# Reshaping a minibinder against an EF-hand domain protein

Our target is an EF-hand domain protein: MDPELQRRYRQLFRFYDVQGDGSLSVEGDFQQVAEALAARWQHRNTPFPDMLGLLLGTYAHESERRDLNHDGVVDELEFVDSHAPVVQAFLGMRPQAEAFIARAAGAFFDCLDLDCDGVLEVGDLEAYAAAYRKPTEGIRANLARMLAAFALPPDRLPRQVFLTLVEQYWFDPSPDVPGRWLFTLDCPTDASC

We start from this minibinder: SEDKLYDYLQDKQFLTYIKLLSAPKSAKYAKSKEKAIKNIEKYKEKYEKLLKKRIEIVKKIKNPERKKELEEEVEFLKKQNKFDEVLKELRQ

Predicted starting complex, target first:
């Protein structure tokens, strides 16, 4: 598997690791993220999309698949190595992979899109990072970097562009793809950021 | 209908194939060699049954562009089958 994608999957694992304990679990990590995202809708006049069941079902399926030693959690090595079949399937079954991305990443987009206008703003992405208990300080700059590649205003992320960025992050090994910024964290106190 | 068969192959099988194709990688992480062999044998059987079913459905596809796409995917899936290779290594 391409070294750039391996670096991205290690970065992604650390983003998903809400507990900070080097392991991922549906209950300890993904359940509380889904609940935090759903809580943003409790004061809206617009109904929350019925995506919570889809998100949790997808995470449960992928958590079971990624748990290569069947110990009930997913560690970083398992998380990274379990992406190899997905990368190969993207190369050999592209229409199916693109349909899956559109379904799964589209559901995430819709859960963040409080105004239901097909556009995410900086505050929506900050709430996403905050649900994972991650720093938000760099989100505005990273969004601007990604949107500049599409000649778009620096603070409004259309749905289709989001799906393209997700596809880039997961499957395009080029080190300069715009999608590389999706899970990059700026950490003012960490010189390795 | 052919549209329903095509949608079934495109929408319903992707995650299942990825899950089954991940099973040979469990050999690297296994705590018990005997448990790993049993688990990989189980998933091999499921993979081969699912691939046989996919091949039979692809025979029913008449649209030449769809059929070519699906036949290339079948050849890809055959090449991704690492079950016997990993089982041989574990049994040594």
């Amino acid at each position: 598997m391409d070294p750039e994608l391996q670096r991205r999957y290690r970065q992604l694992f650390r983003f998903y690791d809400v507990q900070g304990d080097g392991s991922l679990s549906v209950e300890g990590d993904f359940q509380q993220v889904a609940e935090a995202l759903a809580a943003r809708w409790q004061h809206r006049n617009t109904p929350f999309p019925d995506m919570l069941g889809l998100l949790l079902g997808t995470y449960a399926h992928e958590s079971e698949r990624r748990d290569l030693n069947h110990d009930g959690v997913v560690d970083e090595l398992e998380f990274v190595d379990s992406h190899a079949p997905v990368v190969q399937a993207f190369l050999g079954m592209r229409p199916q992979a693109e349909a899956f991305i559109a379904r799964a990443a589209g559901a995430f987009f819709d859960c963040l899109d409080l105004d239901c206008d097909g556009v995410l703003e900086v505050g929506d992405l900050e709430a996403y990072a905050a649900a994972y208990r991650k720093p938000t300080e760099g989100i505005r700059a990273n969004l601007a970097r990604m949107l500049a590649a599409f000649a778009l205003p620096p603070d409004r992320l259309p749905r289709q562009v989001f799906l393209t960025l997700v596809e880039q992050y997961w499957f395009d090994p080029s080190p300069d793809v715009p999608g590389r910024w999706l899970f990059t964290l700026d950490c003012p106190t960490d010189a390795s950021c | 209908s052919e549209d329903k068969l095509y949608d079934y192959l495109q929408d319903k099988q992707f995650l299942t194939y990825i899950k089954l194709l991940s099973a040979p990688k469990s050999a690297k992480y296994a705590k018990s060699k005997e448990k790993a062999i049993k688990n990989i044998e189980k998933y091999k059987e499921k993979y081969e049954k699912l691939l046989k079913k996919r091949i039979e459905i692809v025979k029913k596809i008449k649209n030449p562009e769809r059929k070519k796409e699906l036949e290339e995917e079948v050849e890809f899936l055959k090449k991704q089958n690492k079950f016997d290779e990993v089982l041989k290594e574990l049994r040594q």

Nothing here is measured: every structure and every effect on binding is a computed prediction.

## Along the binder's first helix

We begin with K19F. Following this mutation, the target is predicted to be bound about as well as by the starting design. Binder K19 lies against target H61, E64 and R65 and forms a salt bridge with E64, whereas phenylalanine finds no lasting partner. The binder shifts and brings its Y17 onto target A89 and M93, which may compensate. The starting sequence remains our working design.

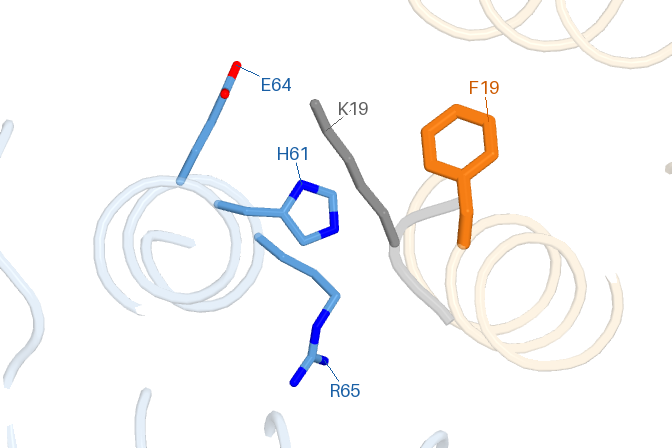
K19F beside target H61, E64 and R65, with the old side chain gray, the new one orange and target residues blue. Throughout, dashed lines are the polar contacts of just the one model drawn; the discussion ignores those that don't recur across predictions.

Next is I18V/Y29L. Compared with the working design, this mutant shows a large loss of predicted affinity. Binder I18 normally meets target R65 and V86, while Y29 nestles among target L68, N69, L77, E78 and D81, hydrogen bonding to D81 and the L77 backbone. The mutant cannot be placed reliably, so we cannot tell which smaller side chain is responsible.

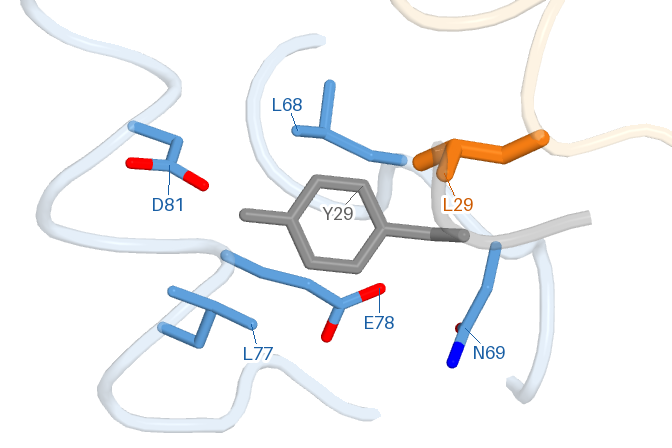
Y29L with target L68, N69, L77, E78 and D81.

The computed outcome of Q10L is a less stable complex. Leucine still touches target Q96 and also reaches P95, but it cannot make glutamine's hydrogen bond to Q96. That lost bond is the likely cost, and we keep glutamine.

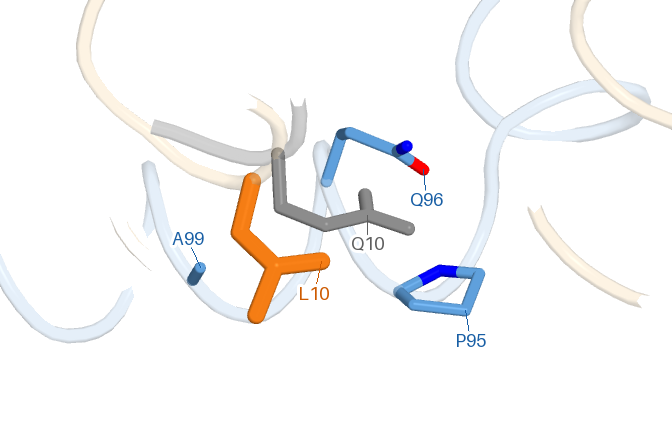
Q10L with target P95, Q96 and A99.

Following Q13M, we expect the target to be bound far better. Neither side chain makes a steady contact, so the effect appears indirect. The binder settles differently: its D7 gains a salt bridge to target R103 and its D11 reaches target F100, while its Q10 loses the bond to target Q96. The contacts don't tell us why methionine prompts this. This mutant becomes our working design.

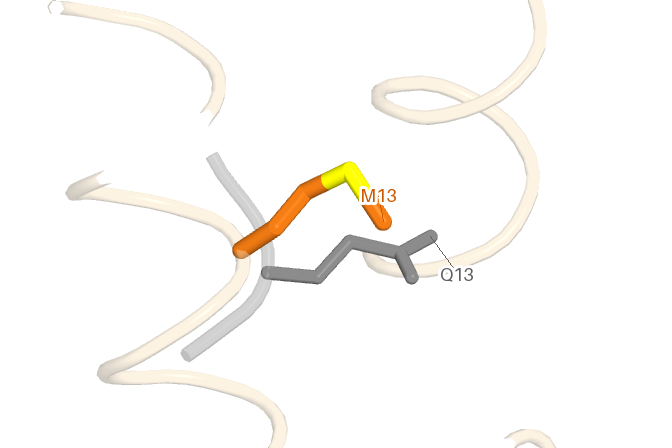
Q13M, with no target residue near enough to be drawn.

## The contacts with target D81, M93 and R103

In comparison to the working design, the binder carrying K25N/F76T shows a large drop in modelled affinity. At binder position 25, a salt bridge to target D81 becomes a hydrogen bond to its backbone. In the binder's third helix, threonine loses phenylalanine's hydrophobic contact with target M93. Either change could be costly, and we take neither.

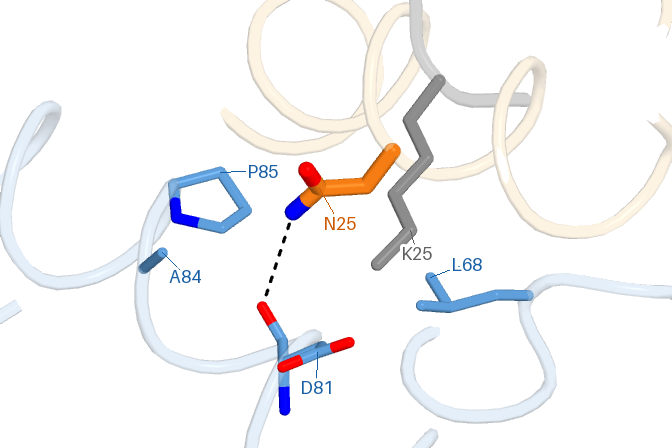
K25N with target L68, D81, A84 and P85.

For K25L/Q80E, the predicted outcome is a complex of about the same stability. Leucine trades the salt bridge for packing against target L68, D81 and P85, while binder position 80 loses touch with target M93. A gain and a loss may be cancelling, and the working design stays.

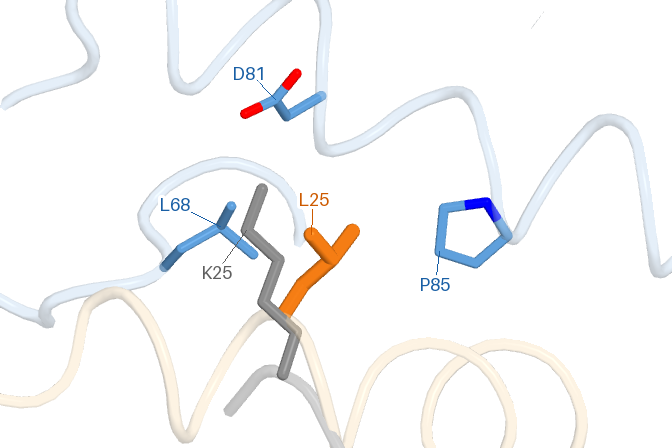
K25L with target L68, D81 and P85.

Following D7N, binding is expected to be about as good as before. The salt bridge to target R103 becomes a hydrogen bond, suggesting that a neutral polar partner serves this arginine adequately. We stay with aspartate.

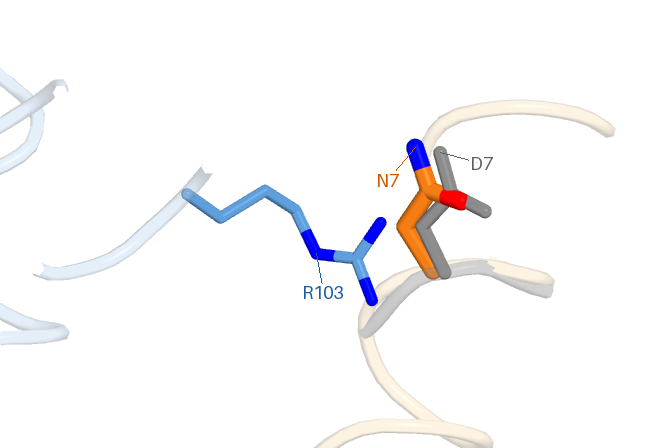
D7N with target R103.

## Around target L68

Against the working design, Y29L/Y47W shows a loss of predicted affinity. Binder position 29 touches target L68 with either side chain, and position 47 goes from grazing target M93 to having no steady partner. Binder F14, L77 and Q80 also come away from that methionine, which may explain the loss. We set this mutant aside.

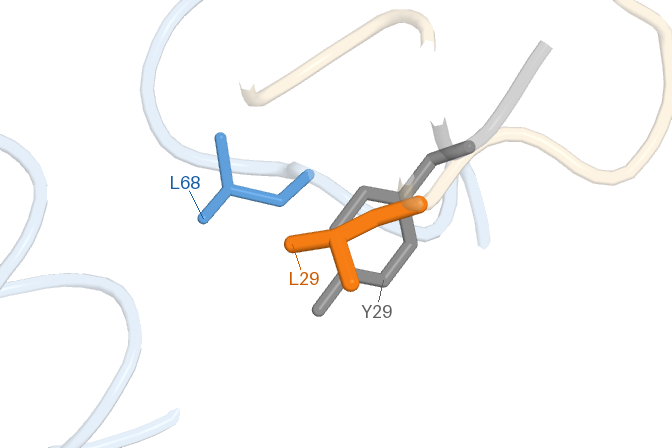
Y29L with target L68.

With K25L/V86Y, the modelled outcome is a more stable complex. Leucine again replaces the salt bridge with packing on target L68, D81 and P85, and binder S22 joins it against the proline. Binder position 86, in the fourth helix, has no steady contact before or after. Leucine suits this partly nonpolar patch, though this mutant alone cannot assign credit. We carry both mutations forward.

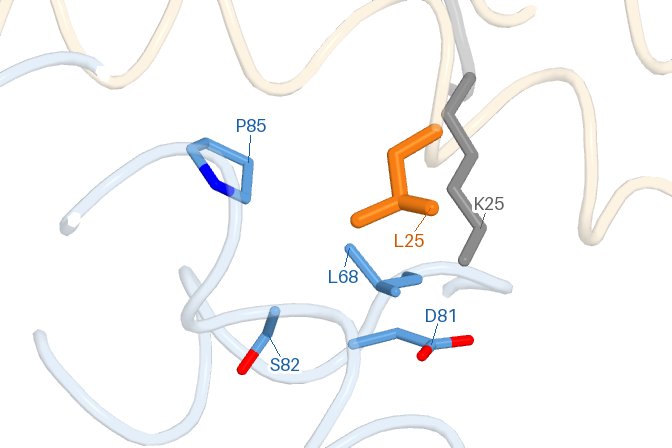
K25L with target L68, D81, S82 and P85.

Following L25I/Y29M, the target is predicted to be bound far worse. Isoleucine keeps target L68 and P85 but loses D81. Methionine keeps only target L68, giving up tyrosine's contacts with N69 and E78 and its hydrogen bond to D81. Both positions thus let go of the same aspartate, a plausible reason for the drop. We keep neither mutation.

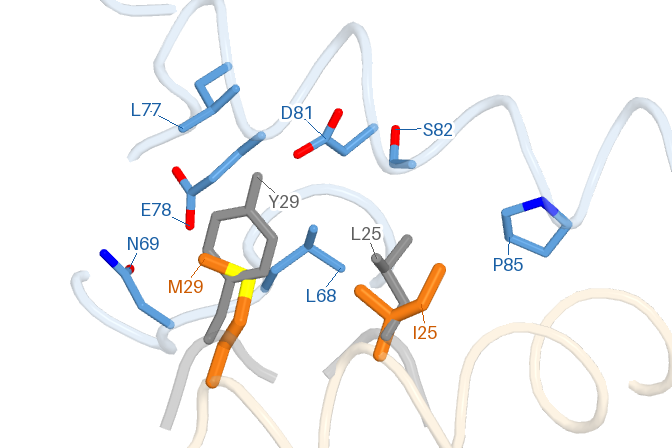
L25I/Y29M with target residues including L68, N69, E78, D81 and P85.

## Target R103 and the patch around P85

Now D7N returns in the new background. Compared with the working design, it shows essentially no change in computed affinity. Again a hydrogen bond replaces the salt bridge to target R103, so the charge seems dispensable. Aspartate stays.

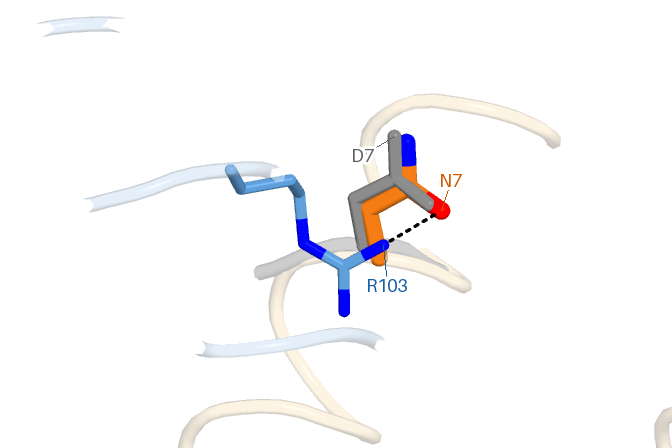
D7N beside target R103.

The predicted outcome of L25K is a destabilized complex. Lysine still lies against target D81 and P85, but it misses L68 and forms no salt bridge. Because binder Y86 stays in place, this reversal isolates position 25: leucine itself helps, probably through its hydrophobic contact with target L68. We retain it.

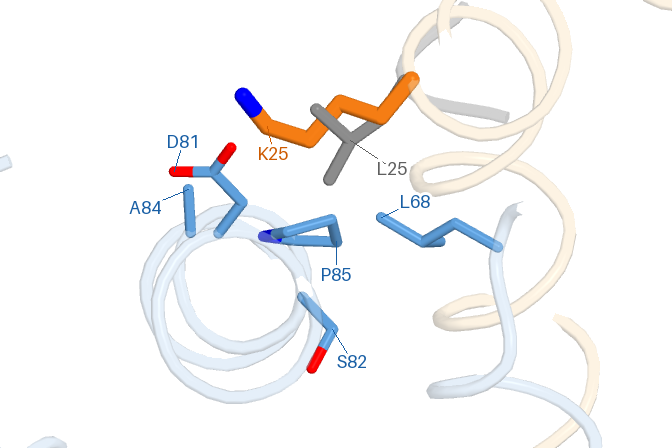
L25K with target L68, D81, S82, A84 and P85.

Following D11Y/S26T, we expect the target to be held about equally well. Tyrosine keeps target F100 and R103, reaches L54 and hydrogen bonds to T58, but binder positions 7 and 11 both lose their salt bridges to the arginine. Threonine preserves serine's hydrogen bonds to target H70 and the L68 backbone. It looks like an even trade, and the working design stands.

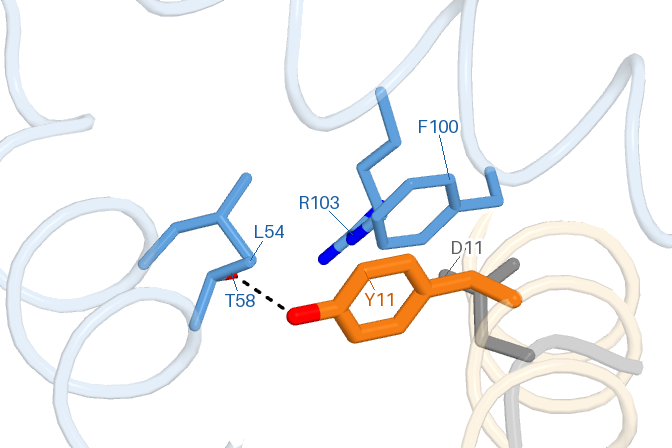
D11Y with target L54, T58, F100 and R103.

Relative to the working design, Y29V/N39Y loses predicted affinity. Valine touches target L68 and N69 but lacks tyrosine's reach to E78 and its hydrogen bond to D81. Binder position 39 merely brushes the target, at H70 before and R65 after. Position 29 is the likelier cause, though it is not isolated, and we drop both mutations.

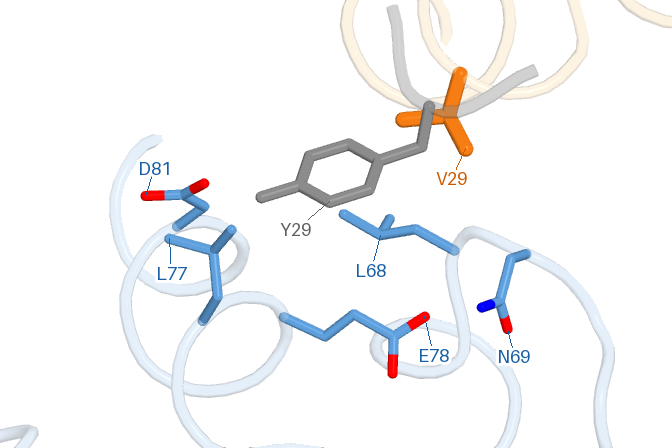
Y29V with target L68, N69, L77, E78 and D81.

## The target surface from P85 to R103

For L21R/E73Y, the computed outcome is a weaker complex. Binder L21 covers target P85, Q88 and A89; arginine adds a hydrogen bond to Q88 but leaves A89. Tyrosine at binder position 73 gains target M93 but loses glutamate's hydrogen bond to Q96. The new contacts apparently fail to repay the old, and neither mutation is kept.

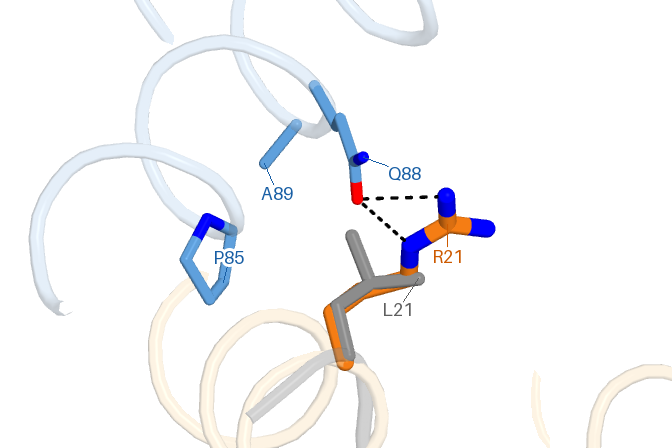
L21R with target P85, Q88 and A89.

Following S26N/E73D, the target is predicted to be bound better. Asparagine gives up serine's hydrogen bonds and only skims target L68. The shorter aspartate keeps the hydrogen bond to target Q96 and adds contact with M93, while binder F14 also reaches target Q96. A closer fit there may outweigh the lost bonds, but we cannot separate the mutations. Both enter the working design.

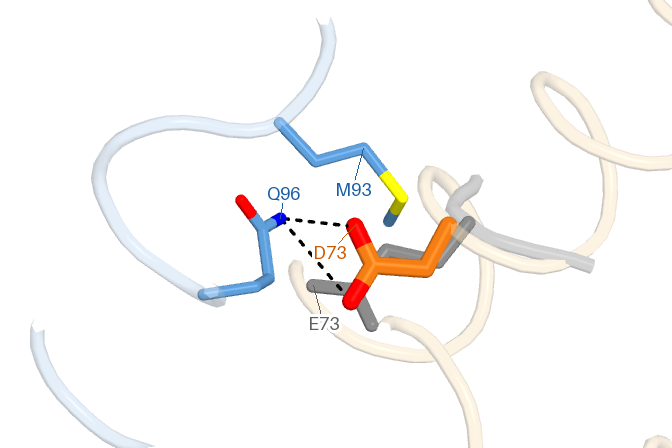
E73D with target M93 and Q96.

In comparison to that design, D7W/I18N shows a large loss of modelled affinity. Tryptophan abandons the salt bridge with target R103 and scarcely reaches A99, and binder Q10 loses its hydrogen bond to that arginine too. Asparagine still meets target V86, but sets a polar amide against a hydrophobic side chain. Either mismatch could matter, and we discard the pair.

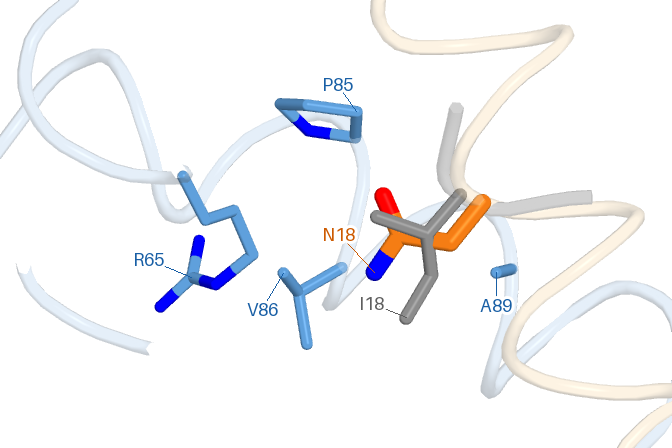
I18N with target R65, P85, V86 and A89.

## The whole interface

Our best design carries Q13M/K25L/S26N/E73D/V86Y and is predicted to bind far better than the start, with a confidently modelled interface.

Its sequence is: SEDKLYDYLQDKMFLTYIKLLSAPLNAKYAKSKEKAIKNIEKYKEKYEKLLKKRIEIVKKIKNPERKKELEEDVEFLKKQNKFDEYLKELRQ

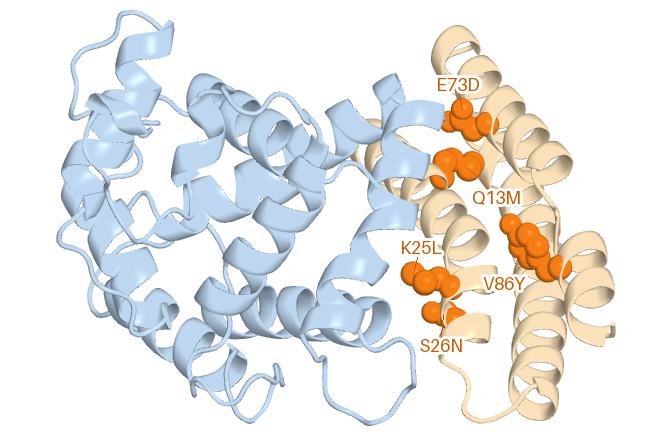
The whole final complex, with the target pale blue, the binder pale orange and side chains that differ from the start as orange spheres.

So what does this target want? The predictions favor a first helix with a hydrophobic face. Binder F14 and L15 meet target F100, while binder Y17, I18 and L21 cover the target stretch from P85 to M93. Further along, they favor leucine over lysine at binder position 25, against target L68 and P85, and tyrosine at 29, whose ring packs while its hydroxyl can reach target D81. Methionine is strongly favored over glutamine at binder position 13, despite making no steady contact.

Around that face, the predictions favor polar partners. Binder D7, Q10 and D11 engage target R103, with asparagine tolerated at 7 and apparently tyrosine at 11. From the third helix, binder D73 hydrogen bonds to target Q96, and binder F76 rests on target M93.

The predictions argue against leucine at binder position 10, at least in the starting pose. They also discourage aliphatic replacements for Y29, smaller or polar residues at 18 and 76, arginine at 21, and bulky aromatics at 7 or 73, although each of those warnings comes from paired mutations and is correspondingly less certain.